# Shaping a nanobody against a cupin protein

The target is a cupin type-2 domain-containing protein: MQASIKKLNLEDEFYTPEQCFIIEQSNSGDDPDVSIARARVEPGVTTRWHRLVGTVERYVIIQGLGRVEVGSLLPQEVAPGDIVLIPPECRQRIANIGSEDLIFLAICTPRFSDAVYFDIEDHSKGLA

The starting binder is a 125-residue nanobody: EVQLVESGGGLVQPGGSLTLSCAASGFISSLNAYAWYRQAPGKKRELVAGITGDGLPVYMDSVKGRFTISRDNAKNSVYLQMNSLRAEDTAVYYCATRSKATRYWRSAFKNLDLWGQGTLVTVSS

The predicted pose of the binder on its target:
């Protein structure tokens, strides 16, 4: 990759069926090792259970108050500055338990591909 | 060229019901999601509800429990049943979908580039 600056553009935001809004801030083939997305979850919303195959995901909380559920960990509250580390194949969801938007960066290694994303909310295999 | 045509709008009293329909004039893949957006005067267009190709409905919090989205692939149509209507539901309602199918569930509502002309819903006493 070459040196560049990618400016945040809020008009790039799209909704996902997992119930969050996403901006793909950096995710391109010339930077295959990492992607960075901005996720926004409205108050009172819990994202659907999902997992990524072969991909590590990290949440960096920027704004708001969340409750995250990752793998077998007990549910935990997260606030700005907190980091959630999610191994490949690990189930995940996050709820906005505050009154303002929950905003976090989703950092994936290798870069996120839709091909590795699986919704597992309705899946009966070991999920609540 | 495929076109989306919305219908079913009109004037209704608070607490009333309407059913909106959106019909495609040509082939749209059964993999495509559909979304309903609305735009009130002086406001930005906003998502109301959507339905994925595999039938999963999604709803914005403002309409959850009052609106129901459904689809009929044999008729290339999507419907929005609106119950318990409120004055703040007054808007032009638009149906949208992708011109190109995607097999990726997560991207179902990304790059919606086919839009109808809209149907006006007015909720007033």
């Amino acid at each position: 990759m070459q040196a560049s600056i990618k400016k945040l553009n809020l008009e790039d935001e799209f909704y996902t069926p997992e119930q969050c809004f996403i901006i793909e801030q950096s995710n391109s083939g010339d930077d295959p090792d990492v992607s960075i997305a901005r996720a926004r979850v409205e108050p009172g919303v819990t994202t659907r259970w999902h997992r990524l195959v072969g991909t590590v995901e990290r949440y960096v909380i920027i704004q708001g108050l969340g409750r995250v559920e990752v793998g077998s960990l007990l549910p935990q509250e997260v606030a700005p500055g907190d980091i959630v580390l999610i191994p490949p194949e690990c189930r995940q969801r996050i709820a906005n338990i505050g009154s303002e938007d929950l905003i976090f960066l989703a950092i994936c290694t290798p870069r996120f591909s839709d091909a590795v994303y699986f919704d597992i909310e309705d899946h009966s295999k070991g999920l609540a | 060229e495929v076109q989306l045509v919305e219908s079913g709008g009109g004037l209704v009293q608070p607490g009333g019901s309407l059913t909106l329909s959106c019909a495609a004039s040509g082939f749209i893949s059964s993999l495509n999601a559909y979304a309903w957006y609305r735009q009130a005067p002086g406001k930005k267009r906003e998502l109301v509800a959507g339905i994925t190709g595999d039938g999963l409905p999604v709803y914005m919090d403002s309409v959850k429990g009052r609106f129901t989205i459904s689809r009929d692939n044999a008729k290339n149509s999507v419907y929005l049943q609106m119950n318990s209507l409120r004055a703040e539901d007054t808007a032009v309602y638009y149906c949208a979908t992708r011109s190109k199918a995607t097999r990726y569930w997560r991207s179902a509502f990304k790059n919606l580039d086919l839009w109808g002309q809209g149907t006006l819903v007015t909720v007033s006493s």

Residues are numbered sequentially along each chain, not by an antibody scheme. All structures and binding effects here are computed, so experiments might show something different.

On one side of the site, target Tyr15 meets the binder's framework residues Leu47 and Met60, Val58 of the CDR2 loop and Phe109 of the CDR3 loop. Both loops touch target Pro17. CDR3 also reaches an aromatic and acidic target patch that includes Phe14, Glu24, Phe112, Asp114 and Tyr117. Each candidate is compared with the reference, the best design so far.

## CDR3 and its CDR2 neighbours

What does S107T do in CDR3? Its predicted effect is negative. Binder Ser107 hydrogen-bonds to target Asp114, whereas threonine rests against target Phe14 instead, apparently a poor exchange.

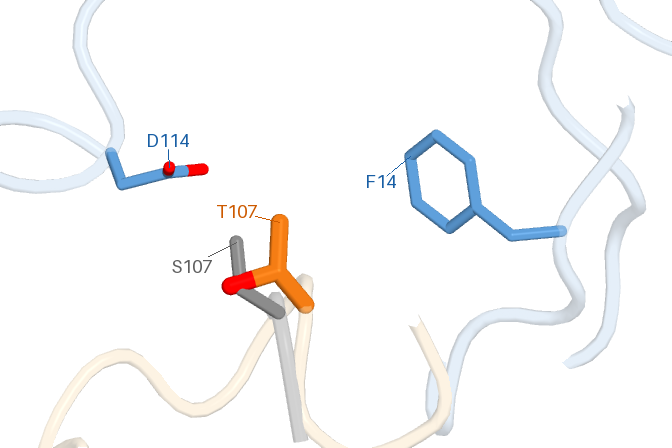
S107T beside target Phe14 and Asp114, with the old side chain gray, the new one orange and target residues blue. Throughout, dashed lines are the polar contacts of just the one model drawn; a bond that most other predictions lack is treated as absent in the text.

How does L56I + Y104R fare? The predicted effect is strongly negative. Binder Leu56 lay against target Arg48, and binder Tyr104 against the target's helical Asp114 and Ala115. This candidate cannot be placed reliably on the target, and neither substitution can be singled out.

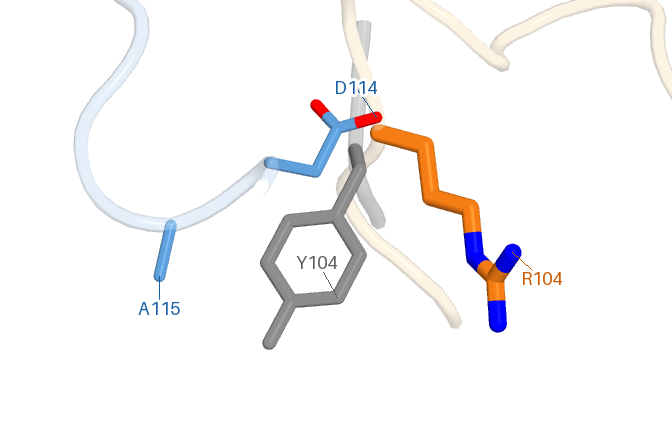
Y104R with target Asp114 and Ala115.

What follows from adding a hydroxyl with F109Y? The result is a large negative predicted effect. Binder Phe109 sits against target Tyr15 and Pro17, while the tyrosine version finds no dependable binding position. There may be no room or polar partner for the hydroxyl.

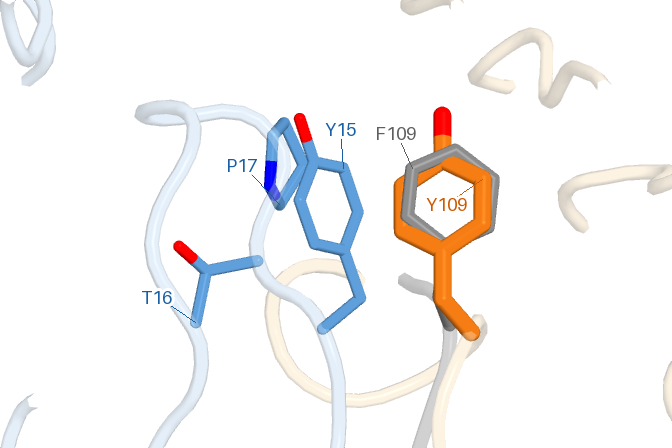
F109Y laid onto the reference pose, near target Tyr15, Thr16 and Pro17.

And a ring in place of serine, S107Y? Its predicted effect is strongly negative. Tyrosine reaches target Phe14 and Phe112, hydrogen-bonds to target Glu24 and makes a backbone hydrogen bond with target Asp114. However, binder Arg106 trades its salt bridges with target Glu24 and Asp114 for one with Glu18, and binder Phe109 leaves target Tyr15. Binder Asp61 also approaches the like-charged target Glu42. The ring seems to gain contacts at its neighbours' expense.

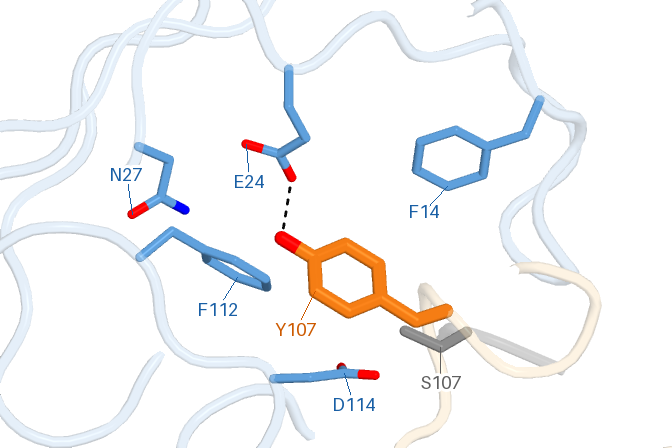
S107Y among target Phe14, Glu24, Phe112 and Asp114.

What do two isoleucines, L56I + W105I, bring? They have a negative predicted effect. Binder Trp105 spanned target Pro17, Glu18, Tyr117 and Asp119, of which isoleucine keeps only Pro17. Binder residue 56 also loses target Arg48, and binder Thr52 loses Pro17. The shrunken contact surface plausibly explains the decline.

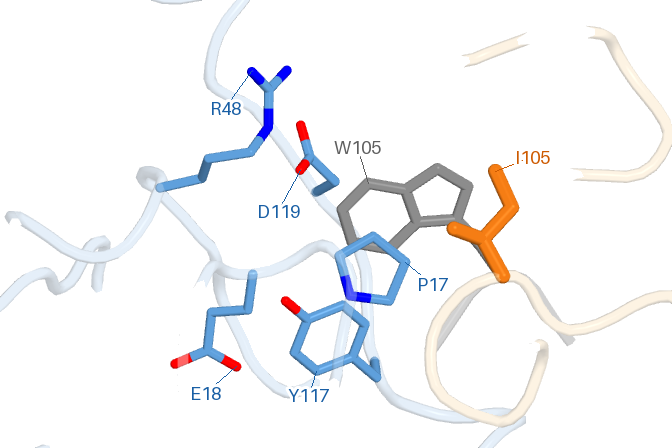
W105I with target Pro17, Glu18, Tyr117 and Asp119.

How about two arginines, T52R + K110R? Here the predicted effect is strongly negative. Binder Thr52 touched target Pro17 and binder Lys110 touched target Phe14, but no convincing complex emerges to show where the arginines go. Either could be too bulky.

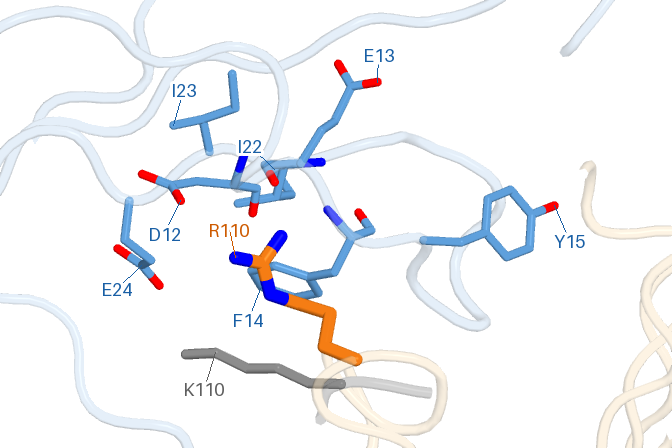
K110R laid onto the reference pose, near target Phe14, Tyr15 and Glu24.

What happens with V58W + Y104Q? A large negative effect is predicted. Binder Val58 met target Tyr15, and binder Tyr104 covered target Asp114 and Ala115. With a ring added at one position and removed at the other, the nanobody's placement becomes uncertain.

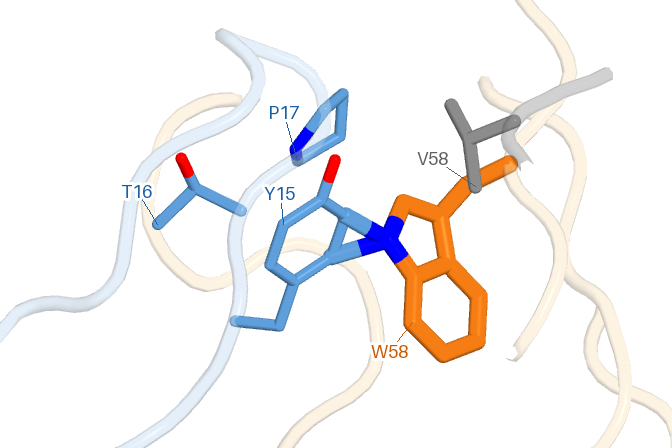
V58W beside target Tyr15, Thr16 and Pro17.

Where does A108N + K110R lead? It gives a strongly negative predicted effect. Binder Ala108 only grazed target Pro17, while binder Lys110 lay on target Phe14; the new contacts cannot be assigned. Both candidates carrying K110R fare badly, though neither tests it alone.

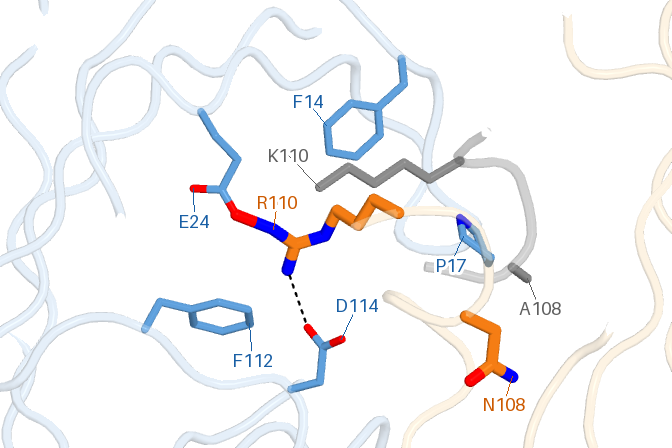
A108N + K110R with target Phe14, Pro17 and Glu24.

## CDR3 facing target Tyr117

What comes of W105F + R106I? The predicted effect is positive, and this candidate replaces the starting design as the reference. Binder Phe105 keeps tryptophan's contacts with target Pro17, Tyr117 and Asp119, losing Glu18. Binder Ile106 gives up arginine's salt bridges with target Glu24 and Asp114 and nestles against Thr16, Phe112, Asp114 and Tyr117. Compact nonpolar packing may suit this partly aromatic patch better than charge pairing, although the credit belongs to the pair.

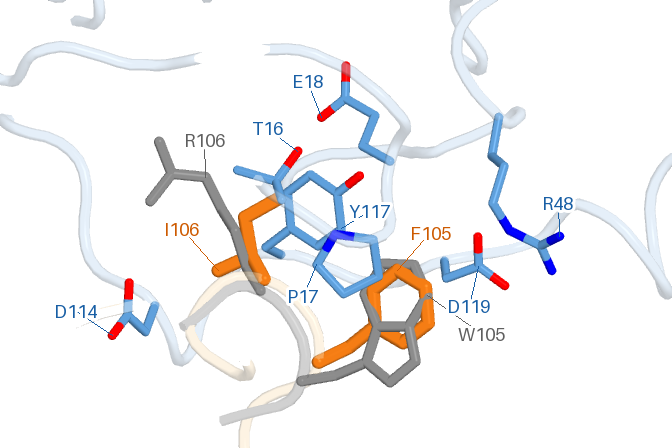
W105F + R106I with target Thr16, Pro17, Asp114, Tyr117 and Asp119.

From there, how does F105Y + K110L do? Its predicted effect is strongly negative. In the reference, binder Phe105 lies against target Pro17, Tyr117 and Asp119, and binder Lys110 touches target Phe14 while now forming a salt bridge with Glu24. Leucine cannot supply that charge, but without a trustworthy complex, the added hydroxyl is just as much a suspect.

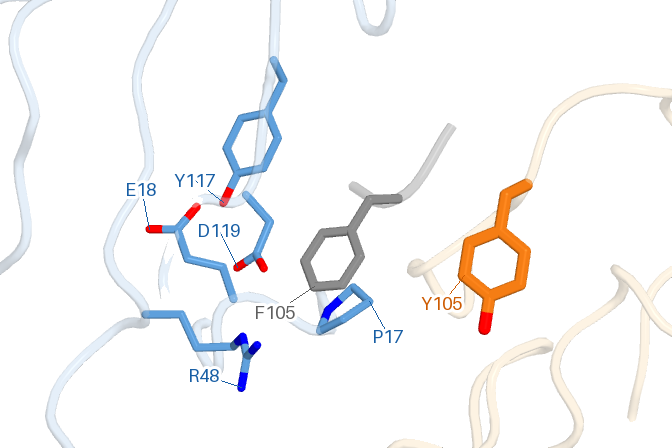
F105Y laid onto the reference pose, near target Pro17, Tyr117 and Asp119.

## CDR2 facing target Tyr15 and Arg48

What does one extra carbon, V58L, change? The effect is predicted to be positive, so V58L joins W105F + R106I in the reference. Valine touched target Tyr15, whereas leucine also reaches target Pro17 and Gln19. The longer side chain probably fills space that valine left open.

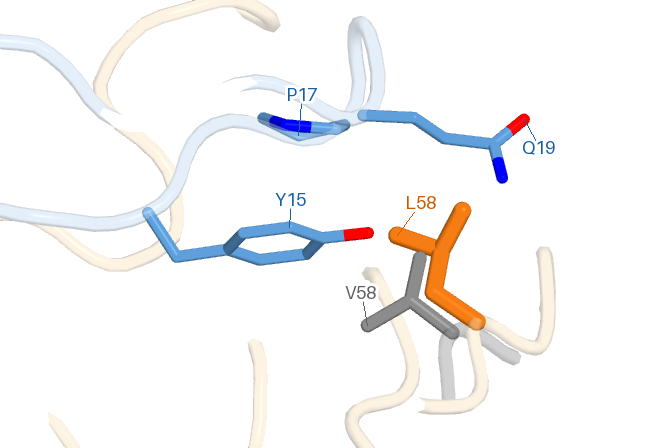
V58L with target Tyr15, Pro17 and Gln19.

And L58W at the same position? This time the predicted effect is strongly negative. Leucine's fit against target Tyr15, Pro17 and Gln19 gives way to an unsettled complex. Together with the earlier Trp58 candidate, this suggests a space that admits leucine but not a rigid double ring.

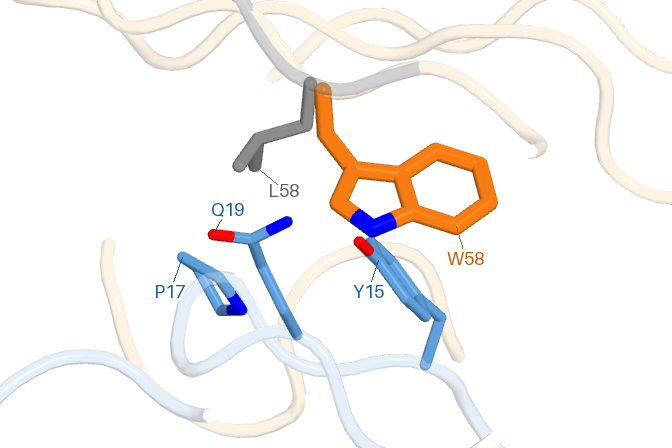
L58W laid onto the reference pose, near target Tyr15, Pro17 and Gln19.

How does the design respond to L56S? The predicted effect is large and negative. Binder Leu56 leans on target Arg48, and with serine the nanobody has no well-defined placement. Arginine offers a hydrocarbon stem as well as a charge, and small, polar serine probably cannot cover it.

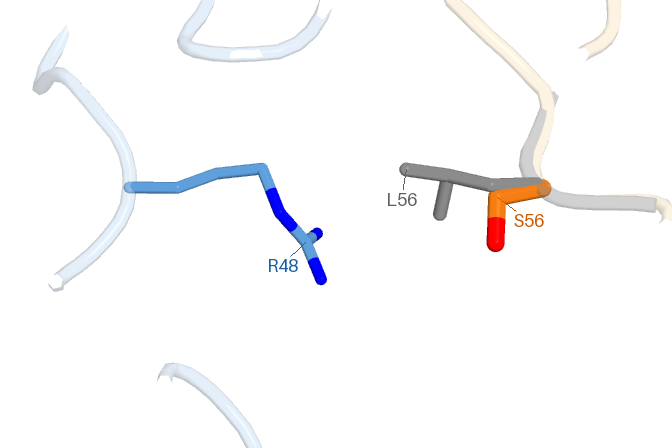
L56S laid onto the reference pose, beside target Arg48.

What if L58V + I106R restores two starting residues? The effect is predicted to be negative. Binder Val58 touches target Tyr15 and Pro17 but misses Gln19. Binder Arg106 keeps target Phe112 and Tyr117, regains the Glu24 salt bridge and adds a backbone hydrogen bond with Thr16, but lacks isoleucine's contact with Asp114. Undoing V58L could explain the decline by itself, so arginine's share is unclear.

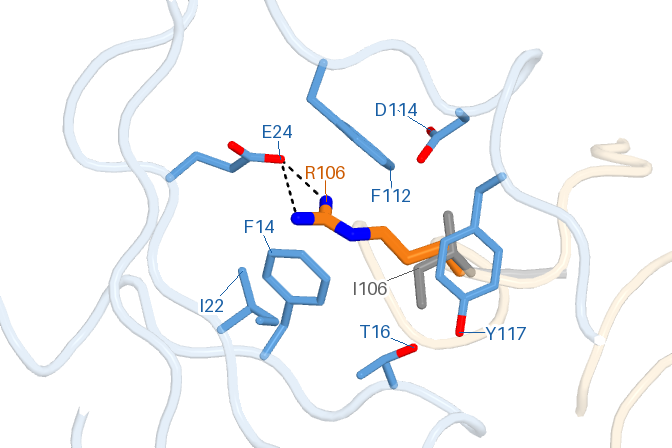
I106R among target Thr16, Glu24, Phe112, Asp114 and Tyr117.

## The aromatic residues of CDR3

What is the result of Y104W + F109T? A strongly negative effect is predicted. Binder Tyr104 met target Asp114 and Ala115, and binder Phe109 met target Tyr15 and Pro17; their replacements cannot be positioned with confidence. Threonine may be too small to stand in for a ring, though tryptophan could also contribute.

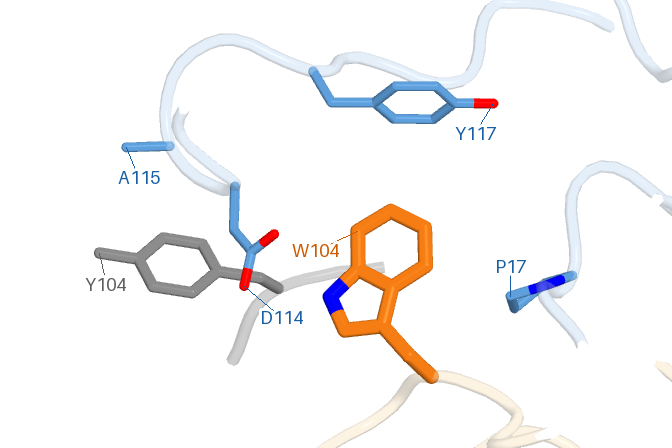
Y104W laid onto the reference pose, near target Asp114, Ala115 and Tyr117.

How does F105V + F109T compare? Its predicted effect is also strongly negative. Both binder phenylalanines touched target Pro17, and with short branched side chains no reliable arrangement appears. Proline often packs well against aromatic faces, so losing both rings is a plausible cause.

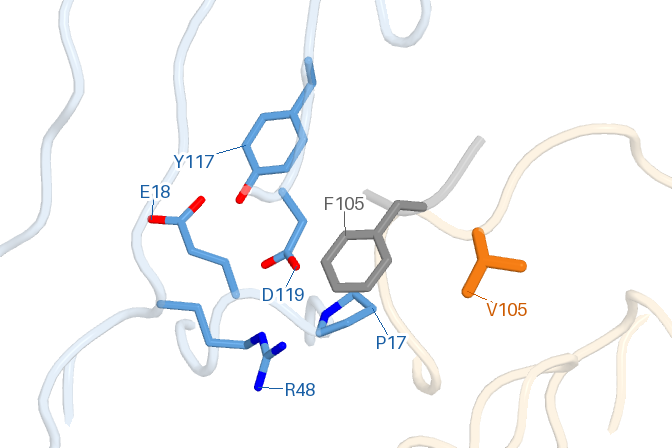
F105V laid onto the reference pose, near target Pro17, Tyr117 and Asp119.

What about F105R + A108M? The pair has a large negative predicted effect. Binder Arg105 keeps target Pro17 and forms a salt bridge with Asp119, but loses Tyr117 and sits near the target's positive Arg48. Binder Ala108 touched Pro17 in the reference, whereas methionine finds no lasting partner, and binder Leu58 loses target Gln19. The salt bridge apparently cannot offset repulsion and lost packing.

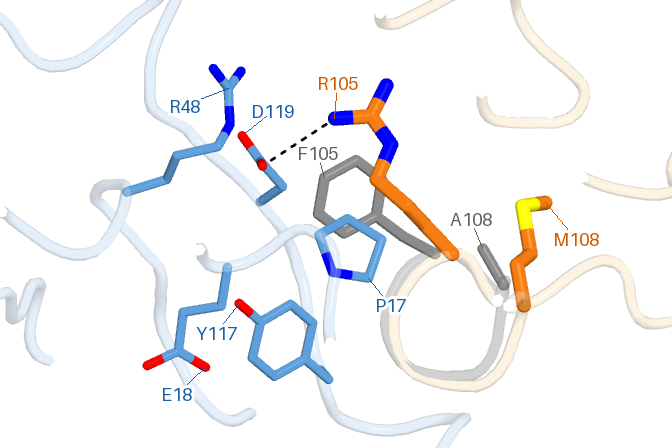
F105R + A108M with target Pro17, Arg48, Tyr117 and Asp119.

What does Y104N do alone? The predicted effect is strongly negative. Asparagine retains target Asp114 but loses Ala115, and binder Ala108 slips off target Pro17. Binder Phe105 and Ile106 gain backbone hydrogen bonds with Asp114, and Ile106 reaches target Glu18. The loop may shift without the ring, though these contacts do not fully explain so large a drop.

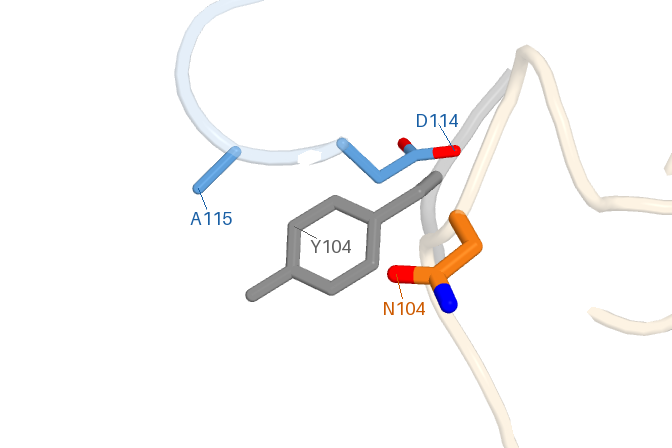
Y104N beside target Asp114 and Ala115.

## The whole interface

The best design overall carries V58L + W105F + R106I and has a confidently modelled interface: EVQLVESGGGLVQPGGSLTLSCAASGFISSLNAYAWYRQAPGKKRELVAGITGDGLPLYMDSVKGRFTISRDNAKNSVYLQMNSLRAEDTAVYYCATRSKATRYFISAFKNLDLWGQGTLVTVSS

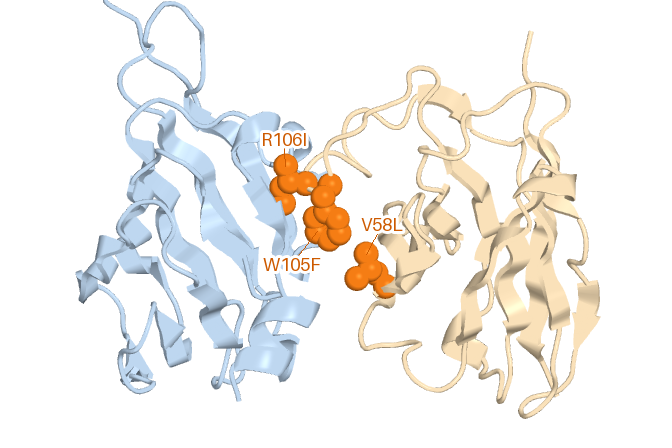
The final complex, with the target pale blue, the binder pale orange and side chains that differ from the start as orange spheres.

The predictions favor close, largely nonpolar packing around target Tyr15 and Pro17, supplied by binder Leu58, Phe105 and Phe109 with support from Leu47, Thr52, Met60 and a small Ala108. They favor binder Ile106, together with Phe105, against target Tyr117, and binder Leu56 against target Arg48. At the target's helical Asp114, they prefer a tyrosine at binder position 104 and a small, hydrogen-bonding serine at 107. Binder Lys110 supplies a positive partner for target Glu24, although it is never varied alone.

They disfavor tryptophan at binder position 58, a hydroxyl on the ring at 109, larger residues at 107, and small polar replacements at 56 or 104. New hydrogen bonds or salt bridges do not improve predicted binding here when they come with the loss of existing packing.